The target is a lysozyme inhibitor LprI family protein from Methylophaga.

Target sequence: MRKTVLVMMGMGLISSIAHAESETHPCQSASDEKSMYDCLQQELKQAETKLSDVYDRLETRYKEDASELMDNPSQADYLAKAQDAWHQYRQTSCDFETYESRTGTGFGSIYTACLLEKTQQRTNYLQWFVDNP

Starting binder sequence: DEDDLSDEEIREELREFMRRYRAAQAGDDDDDDDDFNALDYVRAQILLRQYRRQNPPSQLPPDVQAAYNVVRRYYENQ

Computed backbone of the complex, before any changes:
């Protein structure tokens, strides 16, 4: 009586502009440095919002667990400490990684791209815990 | 996730950067240099850092190494 749900590929209209993949990195199509910087700043803001949402979901879950278990320190406490350390890591790592460009053309974009990359990495890392309770 | 190109995609973009760079060096109508400009170096630098993140310290492939040398020289002279 059970229907085998066949894997339906929700491939909406994907394949069409395939070769655009070589140029479609979000901000690579910007036509000047100001536009690239503004694009990267917007992407960073969106990435920071996603990170905040994922972090808040984990924090809520772990605080509920802690209230039942009466743990001190709780997993929520360790999450908060890890996040504080990560914020410092993002800043200092990007200072280090972008050092060779720091006085050059487009440094604002280069630095913002570094922050964005690390923010997305952190979001993906925390998302795994959301998905695997 | 759209910002994480695969190694192959990054290398293709860096090869395109090198083709454009070499054309600009050989293209001697000075007025056409506007199409290869500071933005191209910024793009290449961002891609090179992403490549290094995905590929921990090792000998760079020749196409990546060539782009790295060009971008490094540009920024050393800024």
């Amino acid at each position: 009586m059970r229907k085998t749900v066949l894997v339906m590929m929700g491939m909406g209209l994907i394949s069409s502009i395939a070769h655009a993949e070589s140029e479609t990195h979000p901000c690579q199509s910007a036509s000047d440095e100001k536009s690239m910087y503004d694009c990267l700043q917007q992407e960073l803001k969106q990435a920071e919002t996603k990170l905040s949402d994922v972090y808040d979901r984990l924090e809520t879950r772990y605080k509920e667990d802690a209230s039942e278990l009466m743990d001190n320190p709780s997993q929520a406490d360790y999450l908060a400490k890890a996040q504080d350390a990560w914020h410092q890591y993002r800043q200092t790592s990007c200072d280090f990684e972008t050092y060779e460009s720091r006085t050059g053309t487009g440094f604002g974009s280069i630095y913002t791209a570094c922050l964005l990359e690390k923010t997305q990495q952190r979001t993906n890392y925390l998302q795994w815990f959301v998905d695997n309770p | 996730d759209e910002d994480d190109l695969s190694d192959e995609e990054i290398r293709e973009e860096l090869r395109e950067f090198m083709r454009r760079y070499r054309a600009a060096q050989a293209g001697d109508d000075d007025d056409d240099d506007d199409d290869f400009n500071a933005l191209d170096y910024v793009r290449a630098q961002i891609l090179l850092r992403q490549y290094r993140r995905q590929n921990p310290p090792s000998q760079l492939p020749p196409d990546v190494q060539a782009a790295y040398n060009v971008v490094r020289r540009y920024y050393e002279n800024q």

All structures and outcomes here come from a prediction model rather than measurement, and real binding may differ.

The first mutant changes binder glutamate 2 to serine, in the N-terminal loop, and tyrosine 75 to aspartate, in helix 3. Neither has assignable contacts, because the model cannot place the starting binder reliably. The mutant ranks lower and is dropped. Its placement is equally uncertain, so contacts offer no explanation.

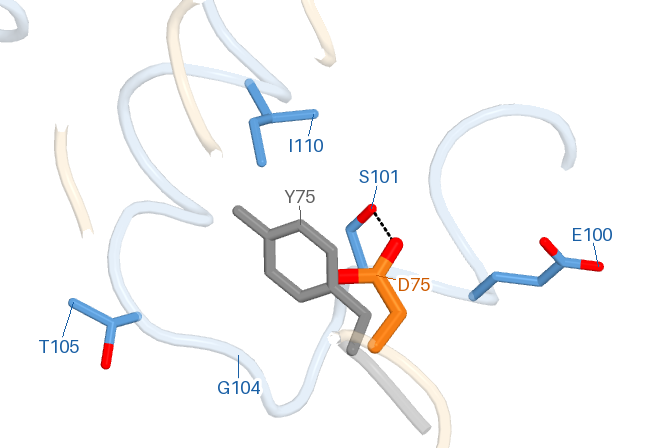
Tyrosine 75 to aspartate near target Glu100, Ser101, Gly104, Thr105 and Ile110, with the old side chain gray, the new one orange and target residues blue. The close-ups each come from a single predicted structure, whose polar contacts are dashed; the text counts only contacts that most of the models share.

Aspartate 3 to threonine alters the same loop, again with no known contacts. This is predicted to be deleterious, and the parent sequence stays. With the binding mode still unresolved, the cause is unclear.

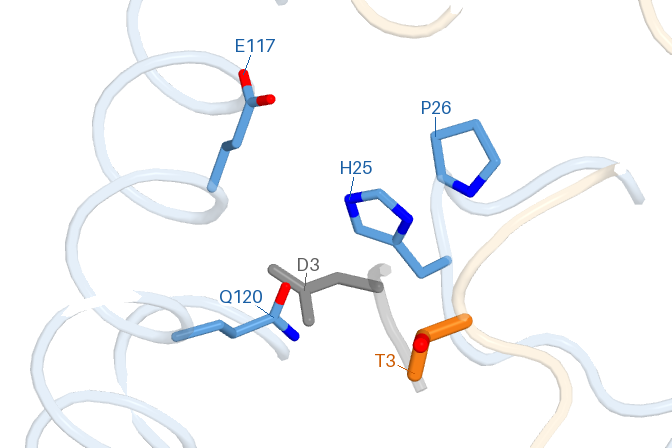
Aspartate 3 to threonine, with target His25, Pro26, Glu117 and Gln120.

In helix 2, arginine 49, whose partners are likewise unknown, becomes leucine. The mutant ranks higher and becomes the parent sequence. The binder now has a defined position, with Leu49 resting against target Thr98. A compact hydrophobic side chain probably fits this helical surface better than a long, charged one.

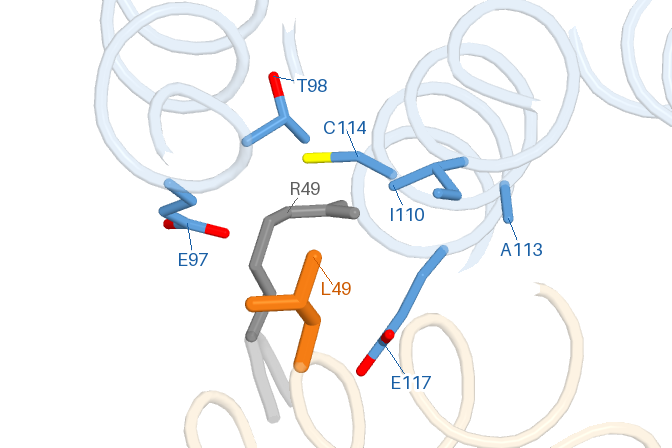
Arginine 49 to leucine, with target Glu97, Thr98, Ile110, Ala113, Cys114 and Glu117.

Glutamine 54 to arginine replaces a helix 2 residue that only grazes target Glu117. The mutation is predicted to be beneficial and is kept. Arg54 forms a salt bridge with Glu117, which apparently outweighs the loss of binder Asp3's hydrogen bond to target Gln120 and binder Leu5's contact with target Thr24.

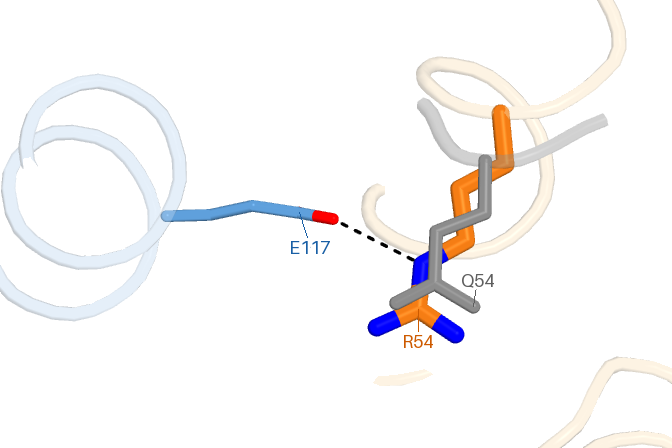
Glutamine 54 to arginine, with target Glu117.

Aspartate 1 to serine is paired with valine 42 to threonine. The terminal Asp1 brushes target Asn124, while Val42, in helix 2, lies against target Thr105, Gly106 and Ile110. This mutant ranks higher, and both mutations are carried forward. Thr42 keeps the Gly106 and Ile110 contacts and hydrogen bonds to target Glu33, while Ser1 remains peripheral. The binder shifts, bringing its Gln45 against target Ser101 and its Asp4 near the like-charged target Glu117, while its C-terminal end loses contacts with target Gly104 and Thr105. Threonine adds a hydroxyl to a valine-like shape, a plausible advantage, though neither mutation is tested alone.

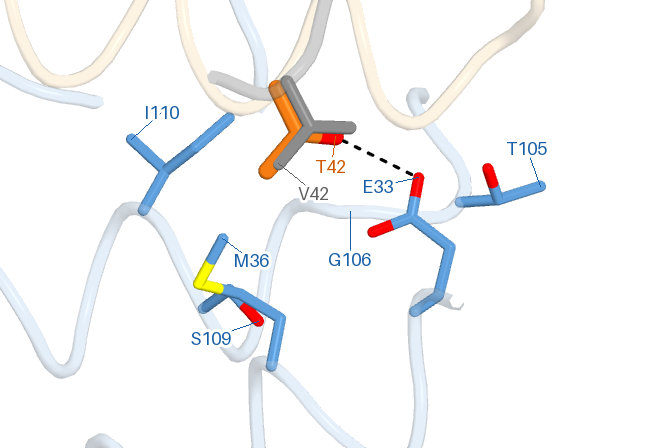
Valine 42 to threonine, with target Glu33, Met36, Thr105, Gly106, Ser109 and Ile110.

Next come aspartate 3 to glutamate and, in helix 1, aspartate 7 to threonine. Neither original residue touches the target consistently. The pair is predicted to be neutral and is not adopted. The replacements find no lasting partners either, which fits the unchanged ranking.

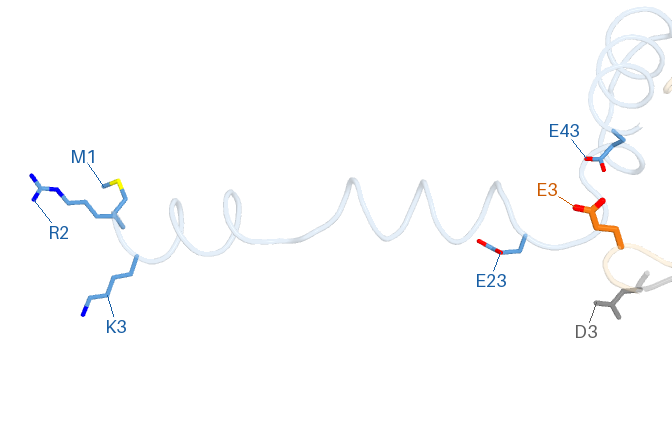
Aspartate 3 to glutamate, with target Met1, Arg2, Lys3, Glu23 and Glu43.

Another mutant combines arginine 53 to lysine with tyrosine 75 to asparagine. From helix 2, Arg53 forms salt bridges with target Glu97 and Glu117 and contacts Cys114, close to the positive Lys118. Tyr75 covers target Ser101 and Gly104. The mutant ranks far lower and is discarded. Lys53 loses the salt bridges, and Asn75 only skims the surface. Lysine may lack the reach and broad charged tip needed to span the glutamates, but the lost aromatic ring could matter too.

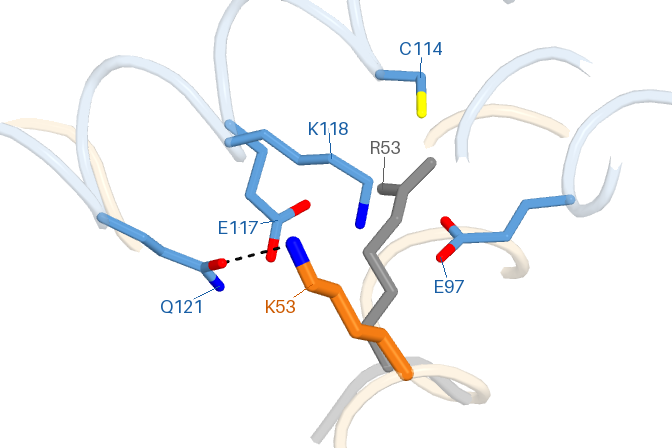
Arginine 53 to lysine, with target Glu97, Cys114, Glu117, Lys118 and Gln121.

Glutamate 13 to asparagine is tried with arginine 54 to asparagine. Glu13, in helix 1, has a faint contact with target Gln28, and Arg54 pairs with target Glu117. The combination is predicted to be deleterious and is set aside. The binder shifts, Asn13 has no steady partner, and Asn54 hardly reaches Glu117. The missing salt bridge is the likelier cause, given arginine's earlier benefit there.

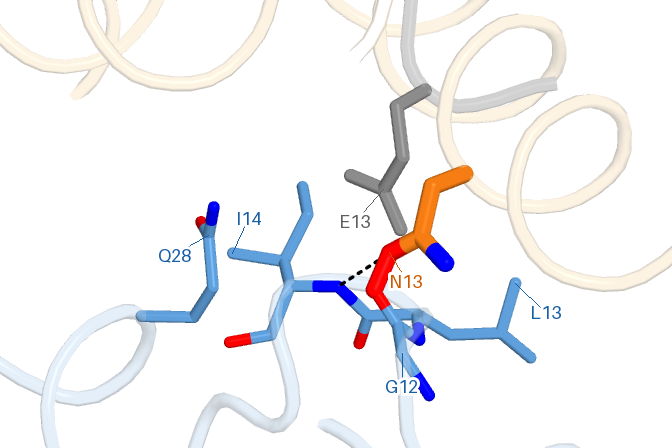
Glutamate 13 to asparagine, with target Gly12, Leu13, Ile14 and Gln28.

Arginine 43 to isoleucine changes a helix 2 residue that hydrogen bonds to the backbone of target Gln28 and Ala30 and leans on Met36. The ranking is about the same, so the parent sequence keeps arginine. In a shifted complex, Ile43 sits against target His25 and Met36, and binder Asp4 moves away from target Glu117. Hydrophobic contact and reduced repulsion may offset the lost hydrogen bonds.

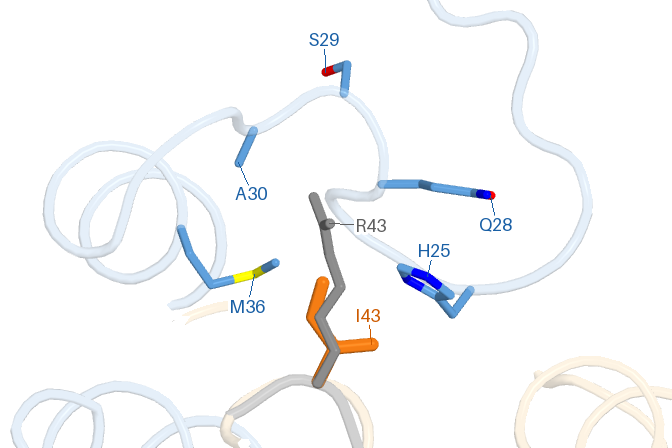
Arginine 43 to isoleucine, with target His25, Gln28, Ser29, Ala30 and Met36.

Leucine 39 to alanine shortens a helix 2 side chain nestled against target Ser31, Asp32, Glu33 and Met36, at a position whose backbone also hydrogen bonds to Glu33. The mutant ranks lower and is not kept. Ala39 retains the backbone bond but otherwise contacts only Asp32. The binder shifts and its Arg52 gains a salt bridge with target Glu100, yet this seems not to replace leucine's broad coverage.

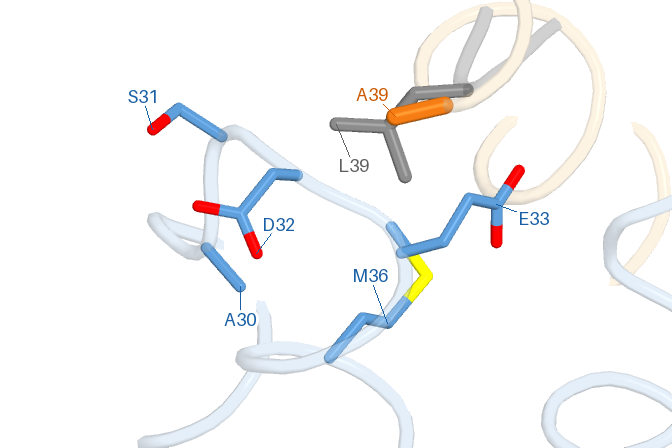
Leucine 39 to alanine, with target Ala30, Ser31, Asp32, Glu33 and Met36.

Aspartate 4 to phenylalanine comes with threonine 42 to phenylalanine. The loop residue Asp4 sits near target Glu117, while Thr42 bonds to target Glu33 and contacts Gly106 and Ile110. The prediction is strongly deleterious, and the parent sequence stands. The model can no longer settle on a binding mode. A bulky ring probably does not fit the close-set site of Thr42, though Phe4 may contribute.

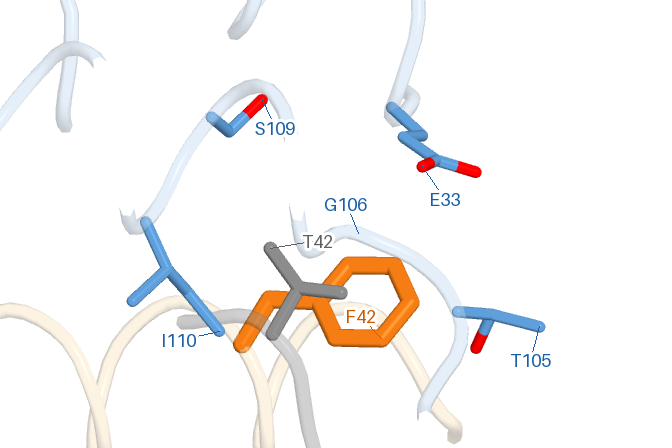
Threonine 42 to phenylalanine, with target Glu33, Thr105, Gly106, Ser109 and Ile110.

Alanine 38 to glutamine is combined with leucine 39 to alanine. Ala38 lightly touches target Glu33 and Thr105, beside the patch that Leu39 covers. The mutant ranks much lower and is dropped. Gln38 presses against Glu33 and Thr105 and bonds to the Thr105 backbone, while Ala39 keeps only its Asp32 contact, losing even the backbone bond to Glu33. The fall exceeds that for Ala39 alone, suggesting that glutamine, despite its new contacts, disturbs the seating of this end of helix 2.

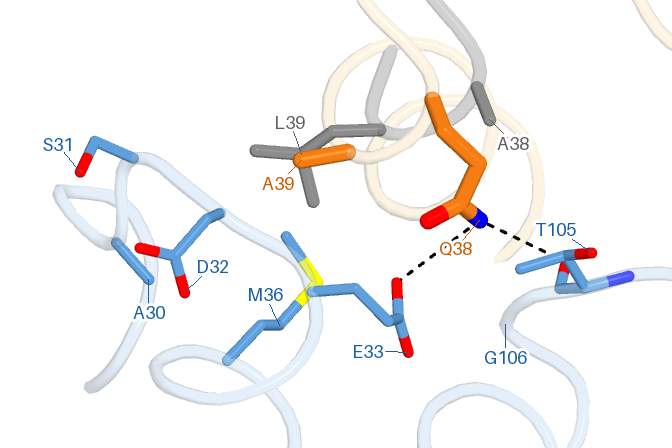
Leucine 39 to alanine and alanine 38 to glutamine, with target Ala30, Ser31, Asp32, Glu33, Met36, Thr105 and Gly106.

Aspartate 4 to glutamate accompanies tyrosine 75 to valine, altering the acid near target Glu117 and the ring over target Ser101 and Gly104. Together they are predicted to be deleterious, and neither is retained. Glu4 gains a hydrogen bond to target Gln121 but stays near Glu117, and Val75 makes only glancing contacts. Valine may be too short to substitute for the ring.

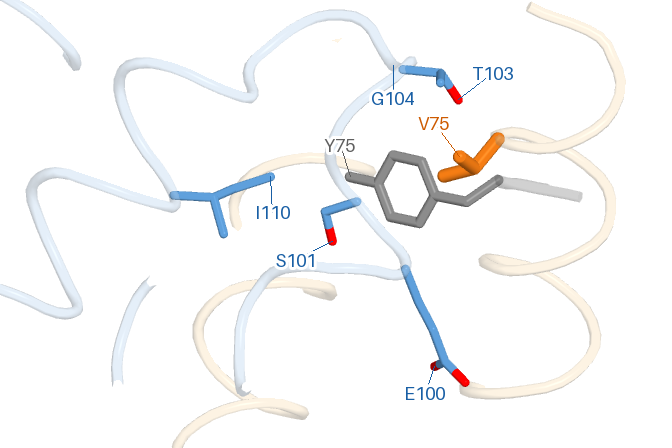
Tyrosine 75 to valine, with target Glu100, Ser101, Thr103, Gly104 and Ile110.

Serine 1 to lysine is tested with tyrosine 75 to aspartate. Ser1 just reaches target Asn124, and Tyr75 lies on the same Ser101 and Gly104 patch. This mutant ranks far lower, leaving the parent sequence unchanged. Lys1 stays marginal, while Asp75 gives up the ring's close contact and brings negative charge toward target Glu100. Every mutant replacing Tyr75 has ranked lower, which points to the ring's importance, although each carries another mutation.

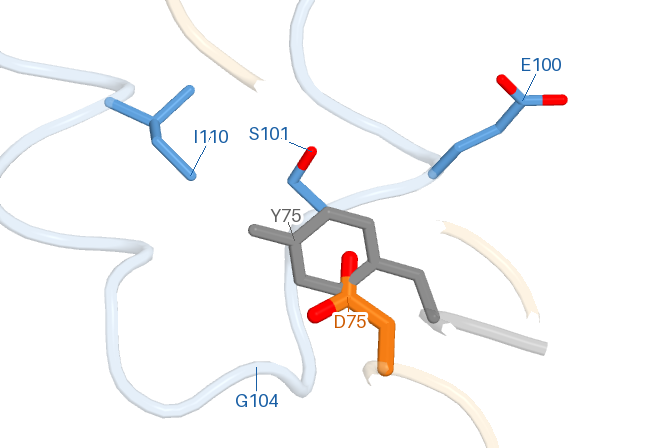
Tyrosine 75 to aspartate, with target Glu100, Ser101, Gly104 and Ile110.

Leucine 39 to serine puts a small polar group where leucine meets target Ser31, Asp32, Glu33 and Met36. It is predicted to be deleterious and is not adopted. Ser39 contacts only Glu33, without the backbone hydrogen bond. As with alanine, the side chain seems too small for this patch.

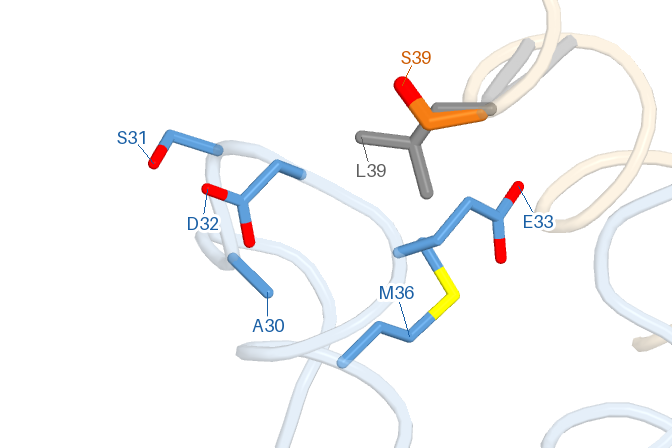
Leucine 39 to serine, with target Ala30, Ser31, Asp32, Glu33 and Met36.

Aspartate 3 to valine is joined by alanine 38 to serine. Asp3 has no stable partner, and Ala38 sits at the edge of target Glu33 and Thr105. The mutant ranks higher and takes over as the parent sequence. Val3 settles against target Leu116 and Glu117, Ser38 hydrogen bonds to Glu33, and binder Ser1 gains a bond to target Gln120. Valine may anchor the loop while serine adds a donor with little bulk, but their contributions cannot be separated.

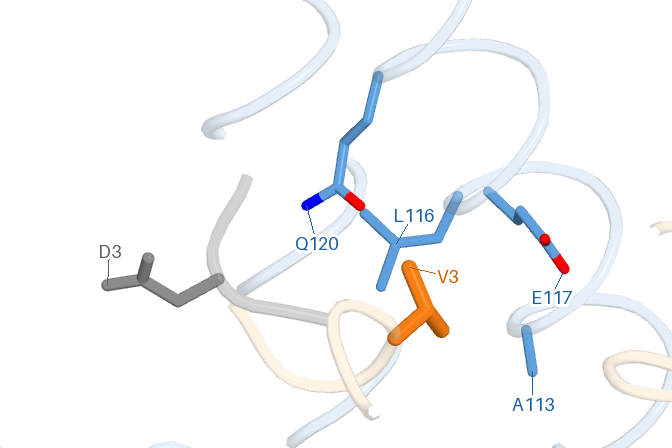
Aspartate 3 to valine, with the old binder laid onto the new pose beside target Ala113, Leu116, Glu117 and Gln120.

Glutamate 13 to arginine is made together with glutamine 45 to methionine. Glu13 now lacks a consistent contact, while Gln45, in helix 2, rests on target Ser101 and Ile110. The pair is predicted to be beneficial and is carried forward. Arg13 lies along target Gln28 and hydrogen bonds to it, and Met45 keeps glutamine's partners. Binder Ser1 gains backbone hydrogen bonds with target Thr24 and His25, and binder Glu2 bonds to Gln28. Arginine's reach, methionine's greasier surface beside Ile110, or both could be responsible.

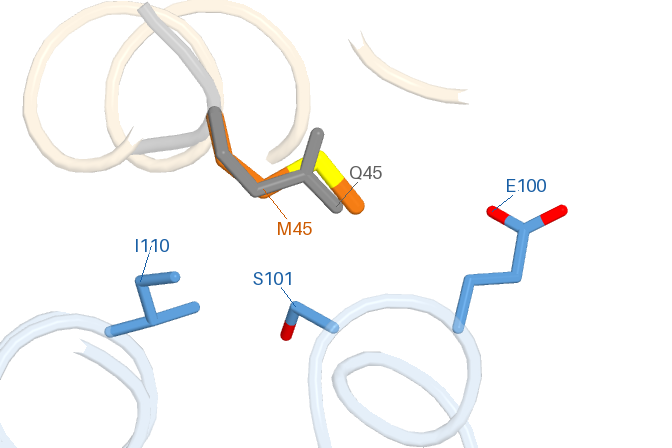
Glutamine 45 to methionine, with target Glu100, Ser101 and Ile110.

Glutamine 59 to proline alters a loop residue with no regular target contact. The mutant ranks lower and is discarded. Pro59 makes no steady contact either, and binder Glu2 loses its packing against target Gln28. Proline might constrain the loop unfavorably, but local contacts do not explain the result.

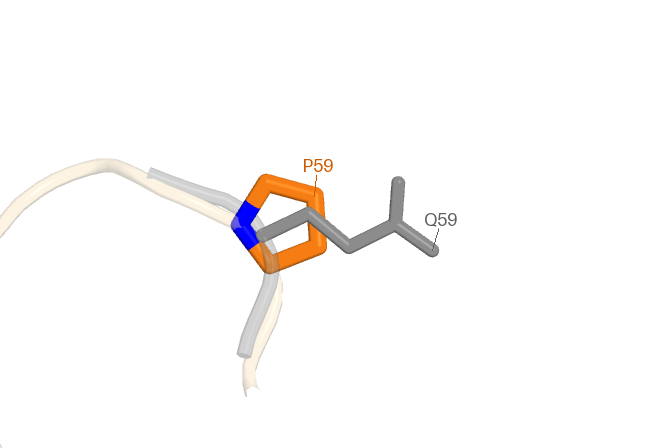
Glutamine 59 to proline, with no target residue close enough to be drawn.

The best design is therefore the parent sequence carrying Ser1, Val3, Arg13, Ser38, Thr42, Met45, Leu49 and Arg54. It ranks far higher than the start, and its interface is predicted with confidence.

Final binder sequence: SEVDLSDEEIRERLREFMRRYRAAQAGDDDDDDDDFNSLDYTRAMILLLQYRRRNPPSQLPPDVQAAYNVVRRYYENQ

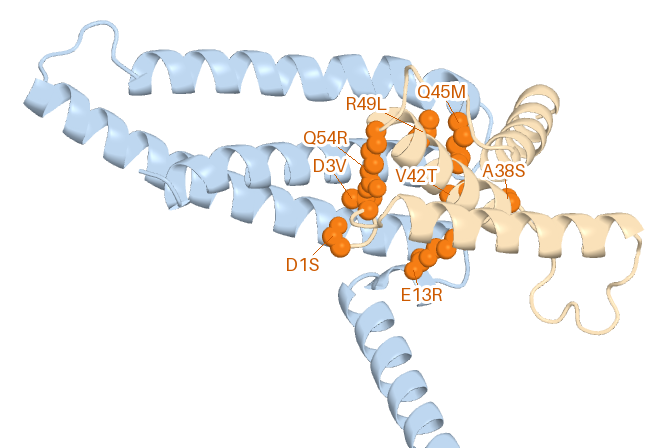
The final complex, with the target pale blue, the binder pale orange and side chains that differ from the start as orange spheres.

Against this target, the predictions favor an interface built around binder helix 2. Its hydrophobic contacts come from Leu39 on target Ser31 to Glu33 and Met36, Met45 and Ile46 around target Ile110, and Leu49 on target Glu97 and Thr98. Small hydroxyl side chains at binder positions 38 and 42 suit target Glu33, while arginines at 52, 53 and 54 complement target Glu100, Glu97 and Glu117. Position 43 accepts arginine or isoleucine.

At the edges, the favored design has an aromatic Tyr75 over target Ser101 and Gly104, a nonpolar Val3 by target Leu116, and a long hydrogen bond donor, Arg13, reaching target Gln28. The predictions argue against shrinking Leu39 or putting proline at 59. With less certainty, because the mutations came in pairs, they also disfavor bulk at 38 or 42, shorter replacements for Arg53 or Arg54, and removal of the Tyr75 ring.